The target was the UspA domain-containing protein from Mucilaginibacter.

Target sequence: MKTTNILIPTDFSLESLQAVPALIQQQPGQKFNITMVNFLGLSDSISDLLMLSRRSREYEYVTQEFLDELTRLSREYGEYIESLQTEFFYGNTVALFKNYLEARDINQIARLKQFSYIKLTPMSNEPDAFLDRAKCPIVDLIPYITVQPTKIKALHSTDQLELEQV

Starting minibinder: SEARKQMYITMFELLNDFIFQLYDLIMGIKDPEHRKRVLKTARKFAKRFIKALDEGDVDGQKKILKDFKKFAKENN

Predicted complex (target, then binder):
Amino acid sequence: MKTTNILIPTDFSLESLQAVPALIQQQPGQKFNITMVNFLGLSDSISDLLMLSRRSREYEYVTQEFLDELTRLSREYGEYIESLQTEFFYGNTVALFKNYLEARDINQIARLKQFSYIKLTPMSNEPDAFLDRAKCPIVDLIPYITVQPTKIKALHSTDQLELEQV
Amino acid sequence: SEARKQMYITMFELLNDFIFQLYDLIMGIKDPEHRKRVLKTARKFAKRFIKALDEGDVDGQKKILKDFKKFAKENN
Repeated sequence: MKTTNILIPTDFSLESLQAVPALIQQQPGQKFNITMVNFLGLSDSISDLLMLSRRSREYEYVTQEFLDELTRLSREYGEYIESLQTEFFYGNTVALFKNYLEARDINQIARLKQFSYIKLTPMSNEPDAFLDRAKCPIVDLIPYITVQPTKIKALHSTDQLELEQV
Repeated sequence: SEARKQMYITMFELLNDFIFQLYDLIMGIKDPEHRKRVLKTARKFAKRFIKALDEGDVDGQKKILKDFKKFAKENN
């Protein structure tokens, strides 16, 4: 079975995680290395840069509910998921984003159709501004909202989920 | 691909070093007027550094960081 390295944009809302079951349902016959990416951005302001040195800010923006759901999805869909992790993209330009994709060997993007991403900080960038210009194939996913919550909570055996961020 | 991964990692290691140098410099200055003068120049360095990072210009980052470290030492 072919394994695809795929990027899915996230604002760390539970709603953004519906892209995972939607991807598996709508792109059958594959396994995935999934990277959920928040487009955090990077300020050139001294005060903002100094705040970066003082905090593990990335972890502050990620709720336990999001991490628990990420773990549950990795377990429930473990047959189709080789890895499921989160990352931040700090750059402010498409050129740097293309380098990021290449550095992570990402060759496909999947995103929810007409999804509105919440900005976590004033520095956050709109994902579509990068995705549309990256020249990386995009699969637009129909939201997978009709699944009952009890069906989603099934346990998985995978240990590939990255729960800690540096 | 390994070279690209290393280049991307290097860019953000340089950013972390710049931020550390910036913090160390600014927090080490007690005189408000001296700090204000240093902040003006540090702000120019920060704008140049972030522009180089955004453009993927690793050599530019290295040069700017080297020059900033010299500036920081002169104001230590």

Every structure and binding effect described here was computed, not measured.

The first trial made Ile50→Gln and Leu53→Gly in the binder's second helix. Both original residues rested on target Leu42, and Ile50 also on target Asp44. The predicted effect on affinity was severely detrimental. The variant could not be placed reliably, perhaps because the pair stripped away hydrophobic cover for Leu42.

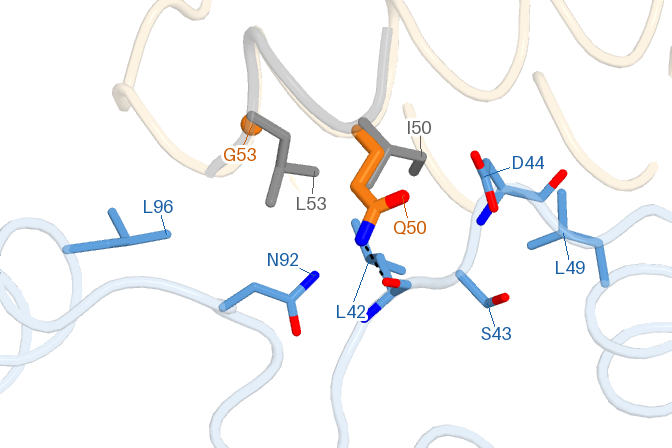
Ile50→Gln and Leu53→Gly near target Leu42 and Asp44, with old side chains gray, new ones orange and target residues blue. Dashes in these pictures mark polar contacts in a single prediction; the text follows the consensus of the predictions, so the two can differ.

The second trial paired Tyr23→Trp, in the first helix, with Asp54→Glu, in the second. The tyrosine touched target Leu50, and the aspartate hydrogen-bonded to target Asn92 and Thr93. With these mutations, the complex was expected to be more stable, and both entered the working design. Tryptophan stayed on Leu50, while glutamate reached target Gly91 and bonded to the backbone of Asn92 and Thr93. Its extra length may have helped, though neither mutation was tested alone.

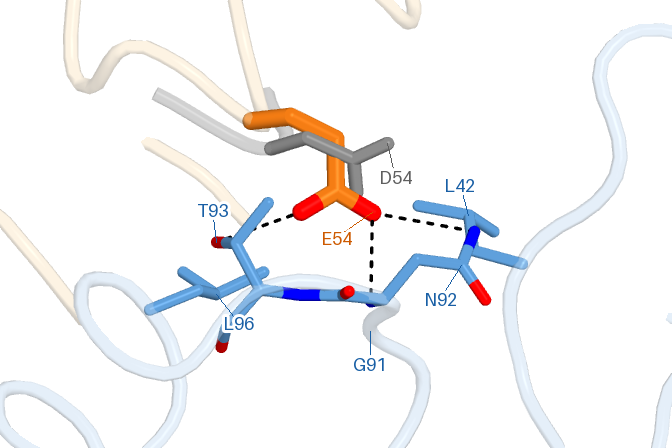
Asp54→Glu beside target Gly91, Asn92 and Thr93.

Next came Tyr8→Thr and Leu15→Phe in the first helix. The tyrosine lay against target Asn99, Tyr100 and Ala103, the leucine against target Leu42. Computationally, this variant bound far less favorably than the working design. No dependable arrangement emerged; losing a broad ring or crowding Leu42 could have been responsible.

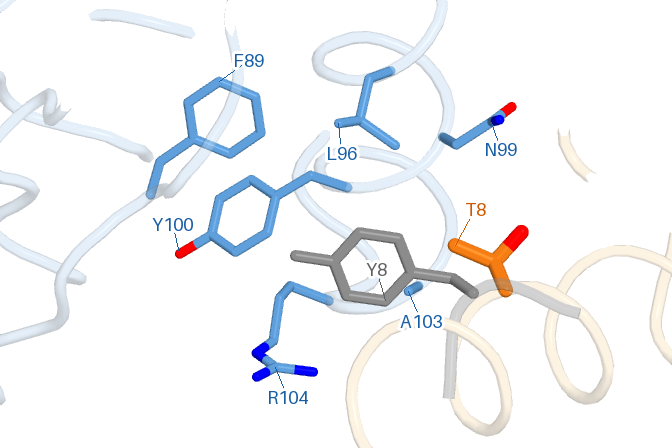
Tyr8→Thr beside target Asn99, Tyr100 and Ala103.

Trial four made Leu53→Phe and Glu54→Pro, where the leucine touched target Leu42 and Leu96 and the glutamate held target Gly91 through Thr93. In sum, the prediction was a setback. Phenylalanine kept the same partners, but proline made no lasting contact. Lost hydrogen bonds and proline's strain on a helix were plausible causes.

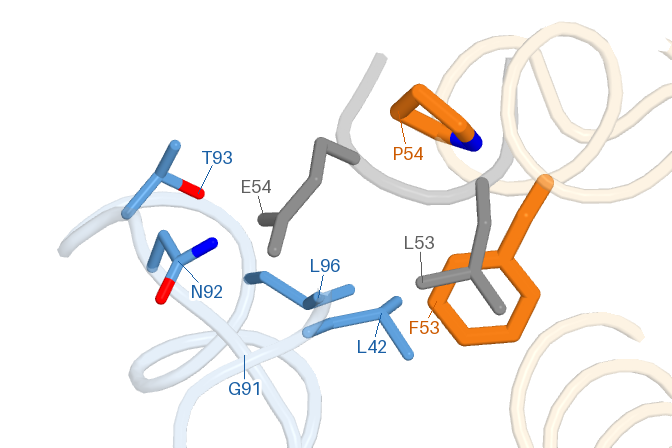
Glu54→Pro and Leu53→Phe near target Leu42, Asn92, Thr93 and Leu96.

Trial five combined Lys5→Arg, early in the first helix, with Ile50→Leu. The lysine touched target Ala103 and formed a salt bridge with Asp105; the isoleucine met target Leu42, Asp44 and Leu49. The calculations suggested better binding, and both mutations were kept. Leucine lay along target Leu42, Ser43 and Asp44, and binder Arg43 gained a salt bridge to Asp44. Since the new arginine sat near the like charge of target Arg104, leucine seemed the likelier contributor, although this was not isolated.

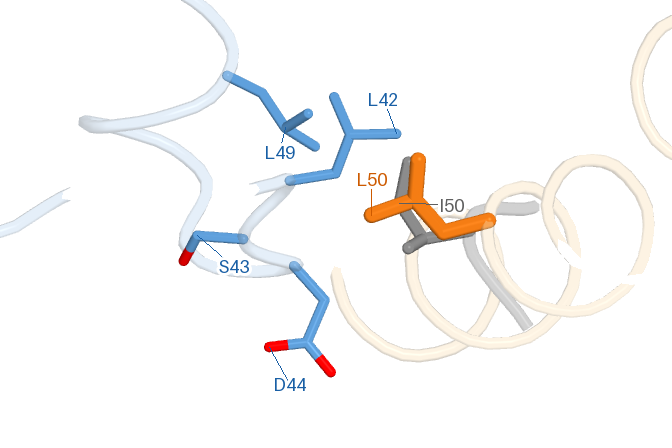
Ile50→Leu beside target Leu42, Ser43, Asp44 and Leu49.

Trial six made Asn16→Gln and Phe20→Asp, at first-helix positions without a regular target partner. The modelled effect on affinity was detrimental. Yet glutamine hydrogen-bonded to target Leu52 and Tyr90, and aspartate formed salt bridges with target Arg54 and Arg55. Binder Ser1 lost a hydrogen bond to target Asp105, but the contacts did not readily explain the decline.

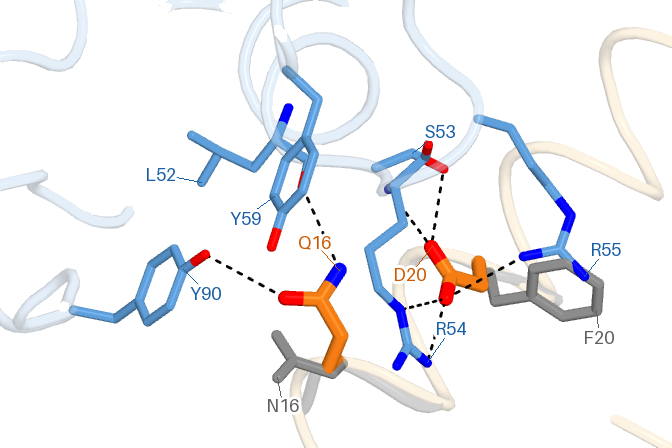
Phe20→Asp and Asn16→Gln near target Arg54, Arg55 and Tyr90, with the old binder overlaid on the new pose.

Trial seven joined Asn16→Gln to Trp23→Tyr, replacing the ring on target Leu50. With this pair, the complex was predicted to be much less stable. Glutamine only grazed target Tyr90, while tyrosine kept Leu50 and added target Ser53, Arg55 and Ser56. These contacts left the loss unexplained, though glutamine was common to this trial and the previous one.

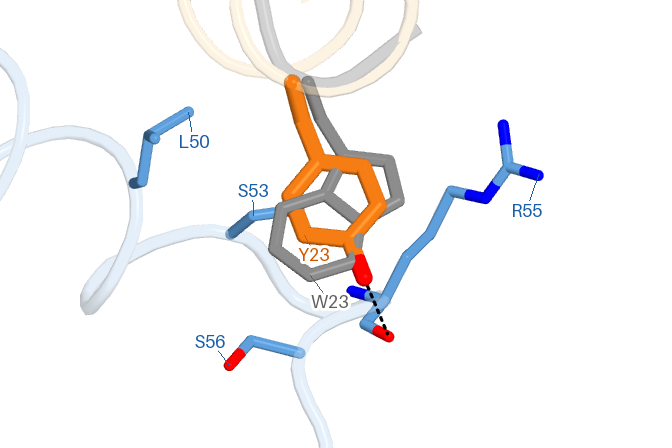
Trp23→Tyr near target Leu50, Ser53, Arg55 and Ser56, with the old binder overlaid on the new pose.

Trial eight made Ala46→Tyr and Glu54→Ser in the second helix. The alanine skimmed target Asp44, Ile46 and Leu49, while the glutamate bonded to target Asn92 and Thr93. In the computation, binding compared very unfavorably with the working design, and the binder's placement was uncertain. Tyrosine may have been too bulky, or serine too short.

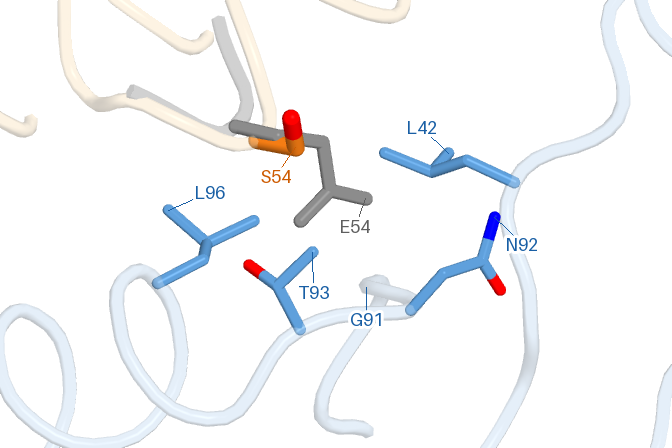
Glu54→Ser near target Asn92 and Thr93, with the variant overlaid on the earlier pose.

Trial nine changed both helices with Leu22→Phe and Arg43→Gly. The leucine nestled among target Ile46, Leu49 and Leu50, and the arginine paired with target Asp44. The predicted result was a major setback. No convincing complex was found. A ring might have overfilled the hydrophobic patch, while glycine removed a charge and could have loosened the helix.

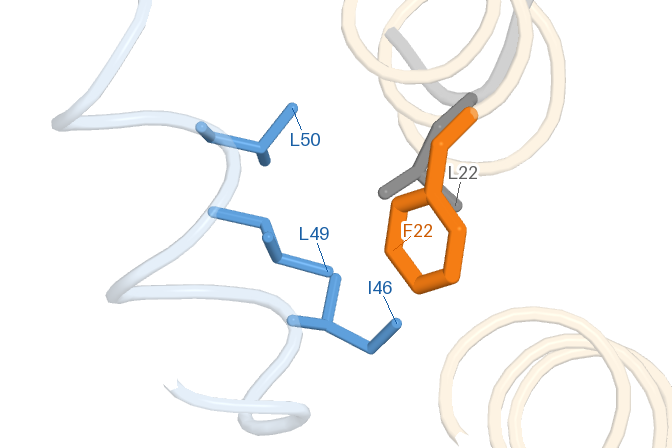
Leu22→Phe near target Ile46, Leu49 and Leu50, with the variant overlaid on the earlier pose.

Trial ten made Phe12→Gln in the first helix and Gly56→Ser in a loop. The phenylalanine leaned on target Tyr90, and the glycine brushed target Asn99. Modelling suggested poorer binding. Serine gained a hydrogen bond to Asn99, but glutamine scarcely reached Tyr90, so lost aromatic packing probably outweighed the gain.

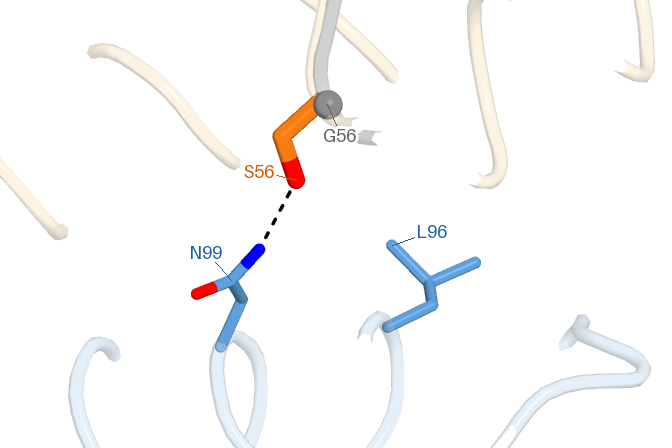
Gly56→Ser beside target Leu96 and Asn99.

Trial eleven combined Trp23→Tyr with Leu39→Glu in the second helix, at positions touching target Leu50 and Ile46, respectively. Essentially no effect on affinity was expected, and the working design stood. Both new residues kept those partners, which may explain why they were tolerated here.

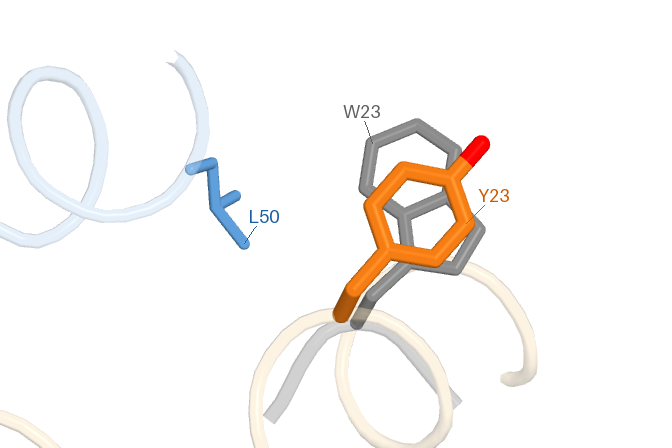
Trp23→Tyr beside target Leu50.

Trial twelve made Tyr8→Leu and Gly28→Arg in the first helix. The tyrosine covered target Asn99, Tyr100 and Ala103; the glycine had no regular partner. Given these mutations, the complex was expected to be less stable. Arginine found no partner either, while leucine traded Tyr100 for target Glu102. The binder shifted and its Phe12 left target Tyr90, suggesting that the tyrosine had helped position the helix.

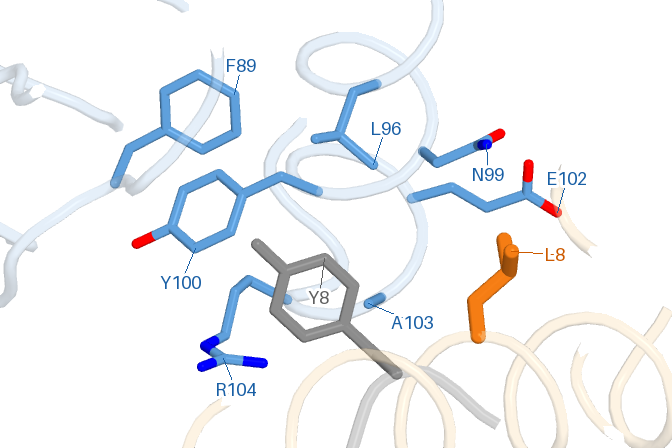
Tyr8→Leu beside target Asn99, Tyr100, Glu102 and Ala103.

Trial thirteen made Arg43→Gly and Glu54→Gln, altering the salt bridge to target Asp44 and the hydrogen bonds to target Asn92 and Thr93. Computationally, the variant bound much less favorably than the working design. Glycine merely grazed target Ile46, and glutamine kept only part of the bonding. Binder Lys47 picked up Asp44, apparently without making up for these losses.

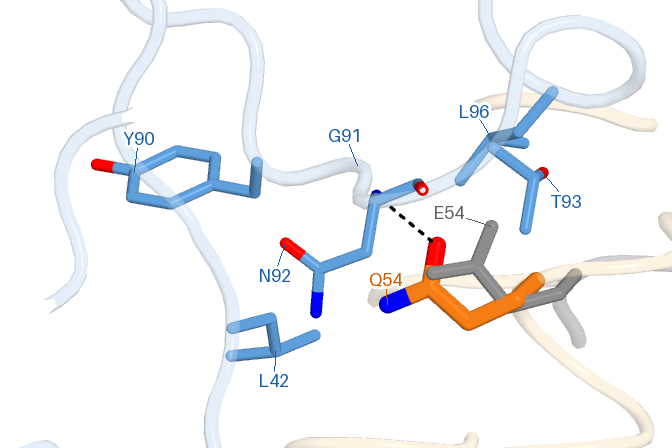
Glu54→Gln beside target Gly91, Asn92 and Thr93.

Trial fourteen paired Phe20→Asp with Gly56→Asn. The phenylalanine had no lasting contact, and the glycine only brushed target Asn99. Overall, the prediction was a large improvement, and both mutations joined the working design. Aspartate hydrogen-bonded to target Ser53 and formed a salt bridge with target Arg54, while asparagine bonded to Asn99. The binder shifted, moving its Arg5 away from target Arg104 and onto Glu102 and Ala103. An acid plausibly suited the arginine-rich target loop, but given trial six, any benefit seemed to depend on the accompanying mutation.

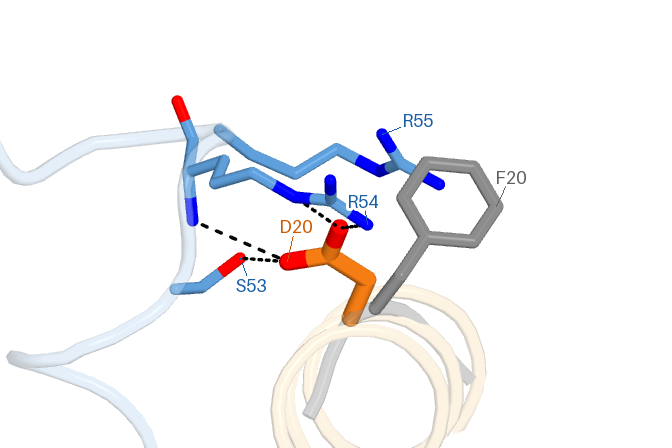
Phe20→Asp near target Ser53, Arg54 and Arg55, with the old binder overlaid on the new pose.

Trial fifteen made Arg5→Lys and Leu39→Glu. The arginine touched target Glu102 and bonded to the backbone of Ala103; the leucine rested on target Ile46. The calculations pointed to much poorer binding. Lysine switched to a salt bridge with target Asp105, and glutamate stayed against Ile46. A charge on that hydrophobic residue, tolerated in trial eleven, may have cost more after the binder shifted.

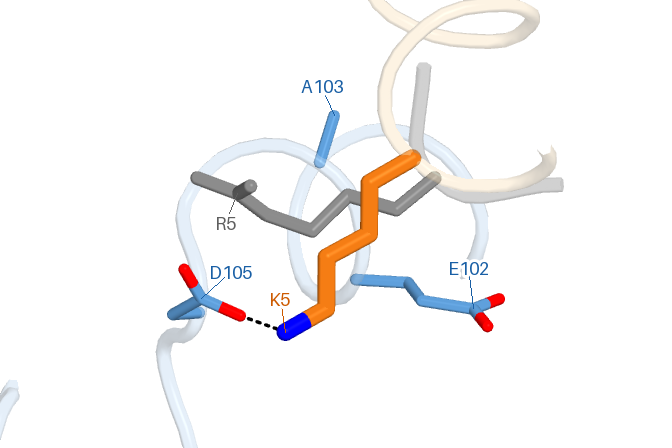
Arg5→Lys beside target Glu102, Ala103 and Asp105.

Trial sixteen combined Leu39→Glu with Glu54→Asp. The leucine sat on target Ile46, while binder Glu54 no longer had a consistent partner. The predicted effect on affinity was strongly detrimental. Aspartate touched target Thr93, but the new glutamate hardly reached Ile46, and the binder moved, breaking its Tyr8 hydrogen bond to target Asn99. Weaker hydrophobic packing was again a possible cause.

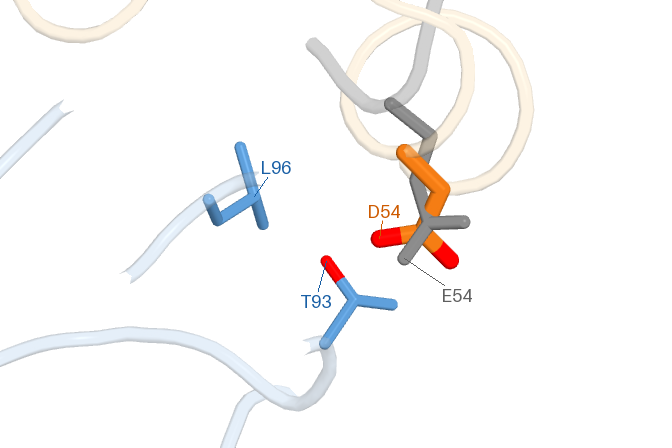
Glu54→Asp beside target Thr93 and Leu96.

Trial seventeen made Leu22→Lys and Pro32→His. The leucine contacted target Ile46, Leu49 and Leu50; the proline, in the second helix, had no regular contact. With both mutations, the complex was predicted to be far less stable. It yielded no reliable structure, most plausibly because lysine brought a charge into the hydrophobic patch.

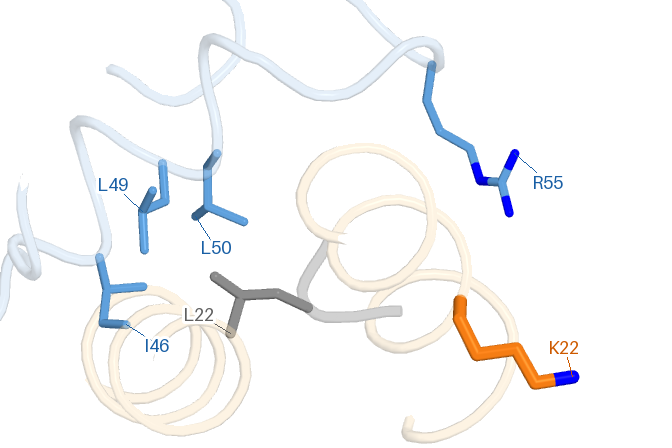
Leu22→Lys near target Ile46, Leu49 and Leu50, with the variant overlaid on the earlier pose.

Trial eighteen paired Arg5→Lys with Asn16→Gln. The arginine lay on target Glu102 and Ala103, and the asparagine now touched target Arg54. Computationally, the variant bound comparably to the working design, which was retained. Lysine bridged to target Asp105, while glutamine kept Arg54 and bonded to the backbone of target Leu52. These looked like even exchanges, casting further suspicion on Leu39→Glu in trial fifteen.

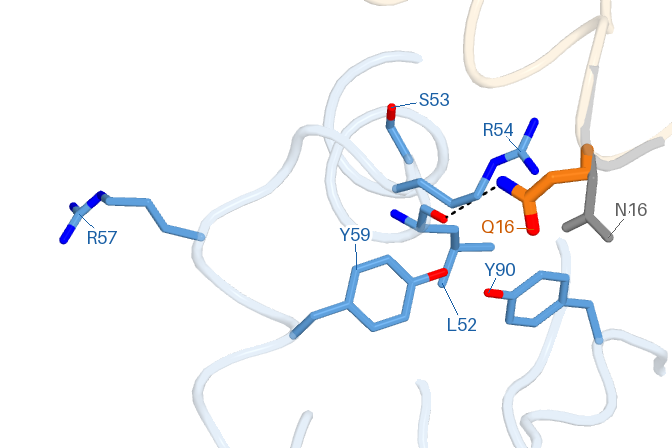
Asn16→Gln beside target Leu52, Ser53 and Arg54.

The best design overall came from trial fourteen. It carried Lys5→Arg, Phe20→Asp, Tyr23→Trp, Ile50→Leu, Asp54→Glu and Gly56→Asn, and was predicted to bind far better than the start, through a confidently modelled interface.

Final sequence: SEARRQMYITMFELLNDFIDQLWDLIMGIKDPEHRKRVLKTARKFAKRFLKALEENDVDGQKKILKDFKKFAKENN

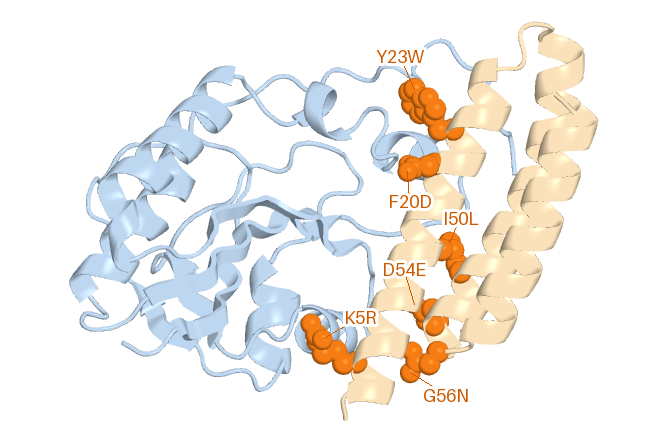
The whole final complex, with the target pale blue, the binder pale orange and side chains that differ from the start as orange spheres.

Because mutations came in pairs, the preferences of single positions remained inferences. The predictions favored a hydrophobic center: binder Leu22 and Leu39 on the target patch around Ile46, binder Trp23 on target Leu50, and binder Leu15, Leu50 and Leu53 over target Leu42 and Leu96. They also favored aromatic rings at binder positions 8 and 12, against the target helix bearing Asn99 and Ala103.

Around that center, they favored matched polar groups: binder Arg43 at target Asp44, and binder Asp20 at target Arg54 together with binder Asn56 at target Asn99. Binder position 5 appeared to accept arginine or lysine, and designs with glutamate at 54 fared best, although the final contacts did not show why. What the predictions argued against were combinations that put charge or extra bulk at binder position 22, removed the rings at 8 or 12, placed glycine at 43 or 53, or, in the final arrangement, set an acid at 39.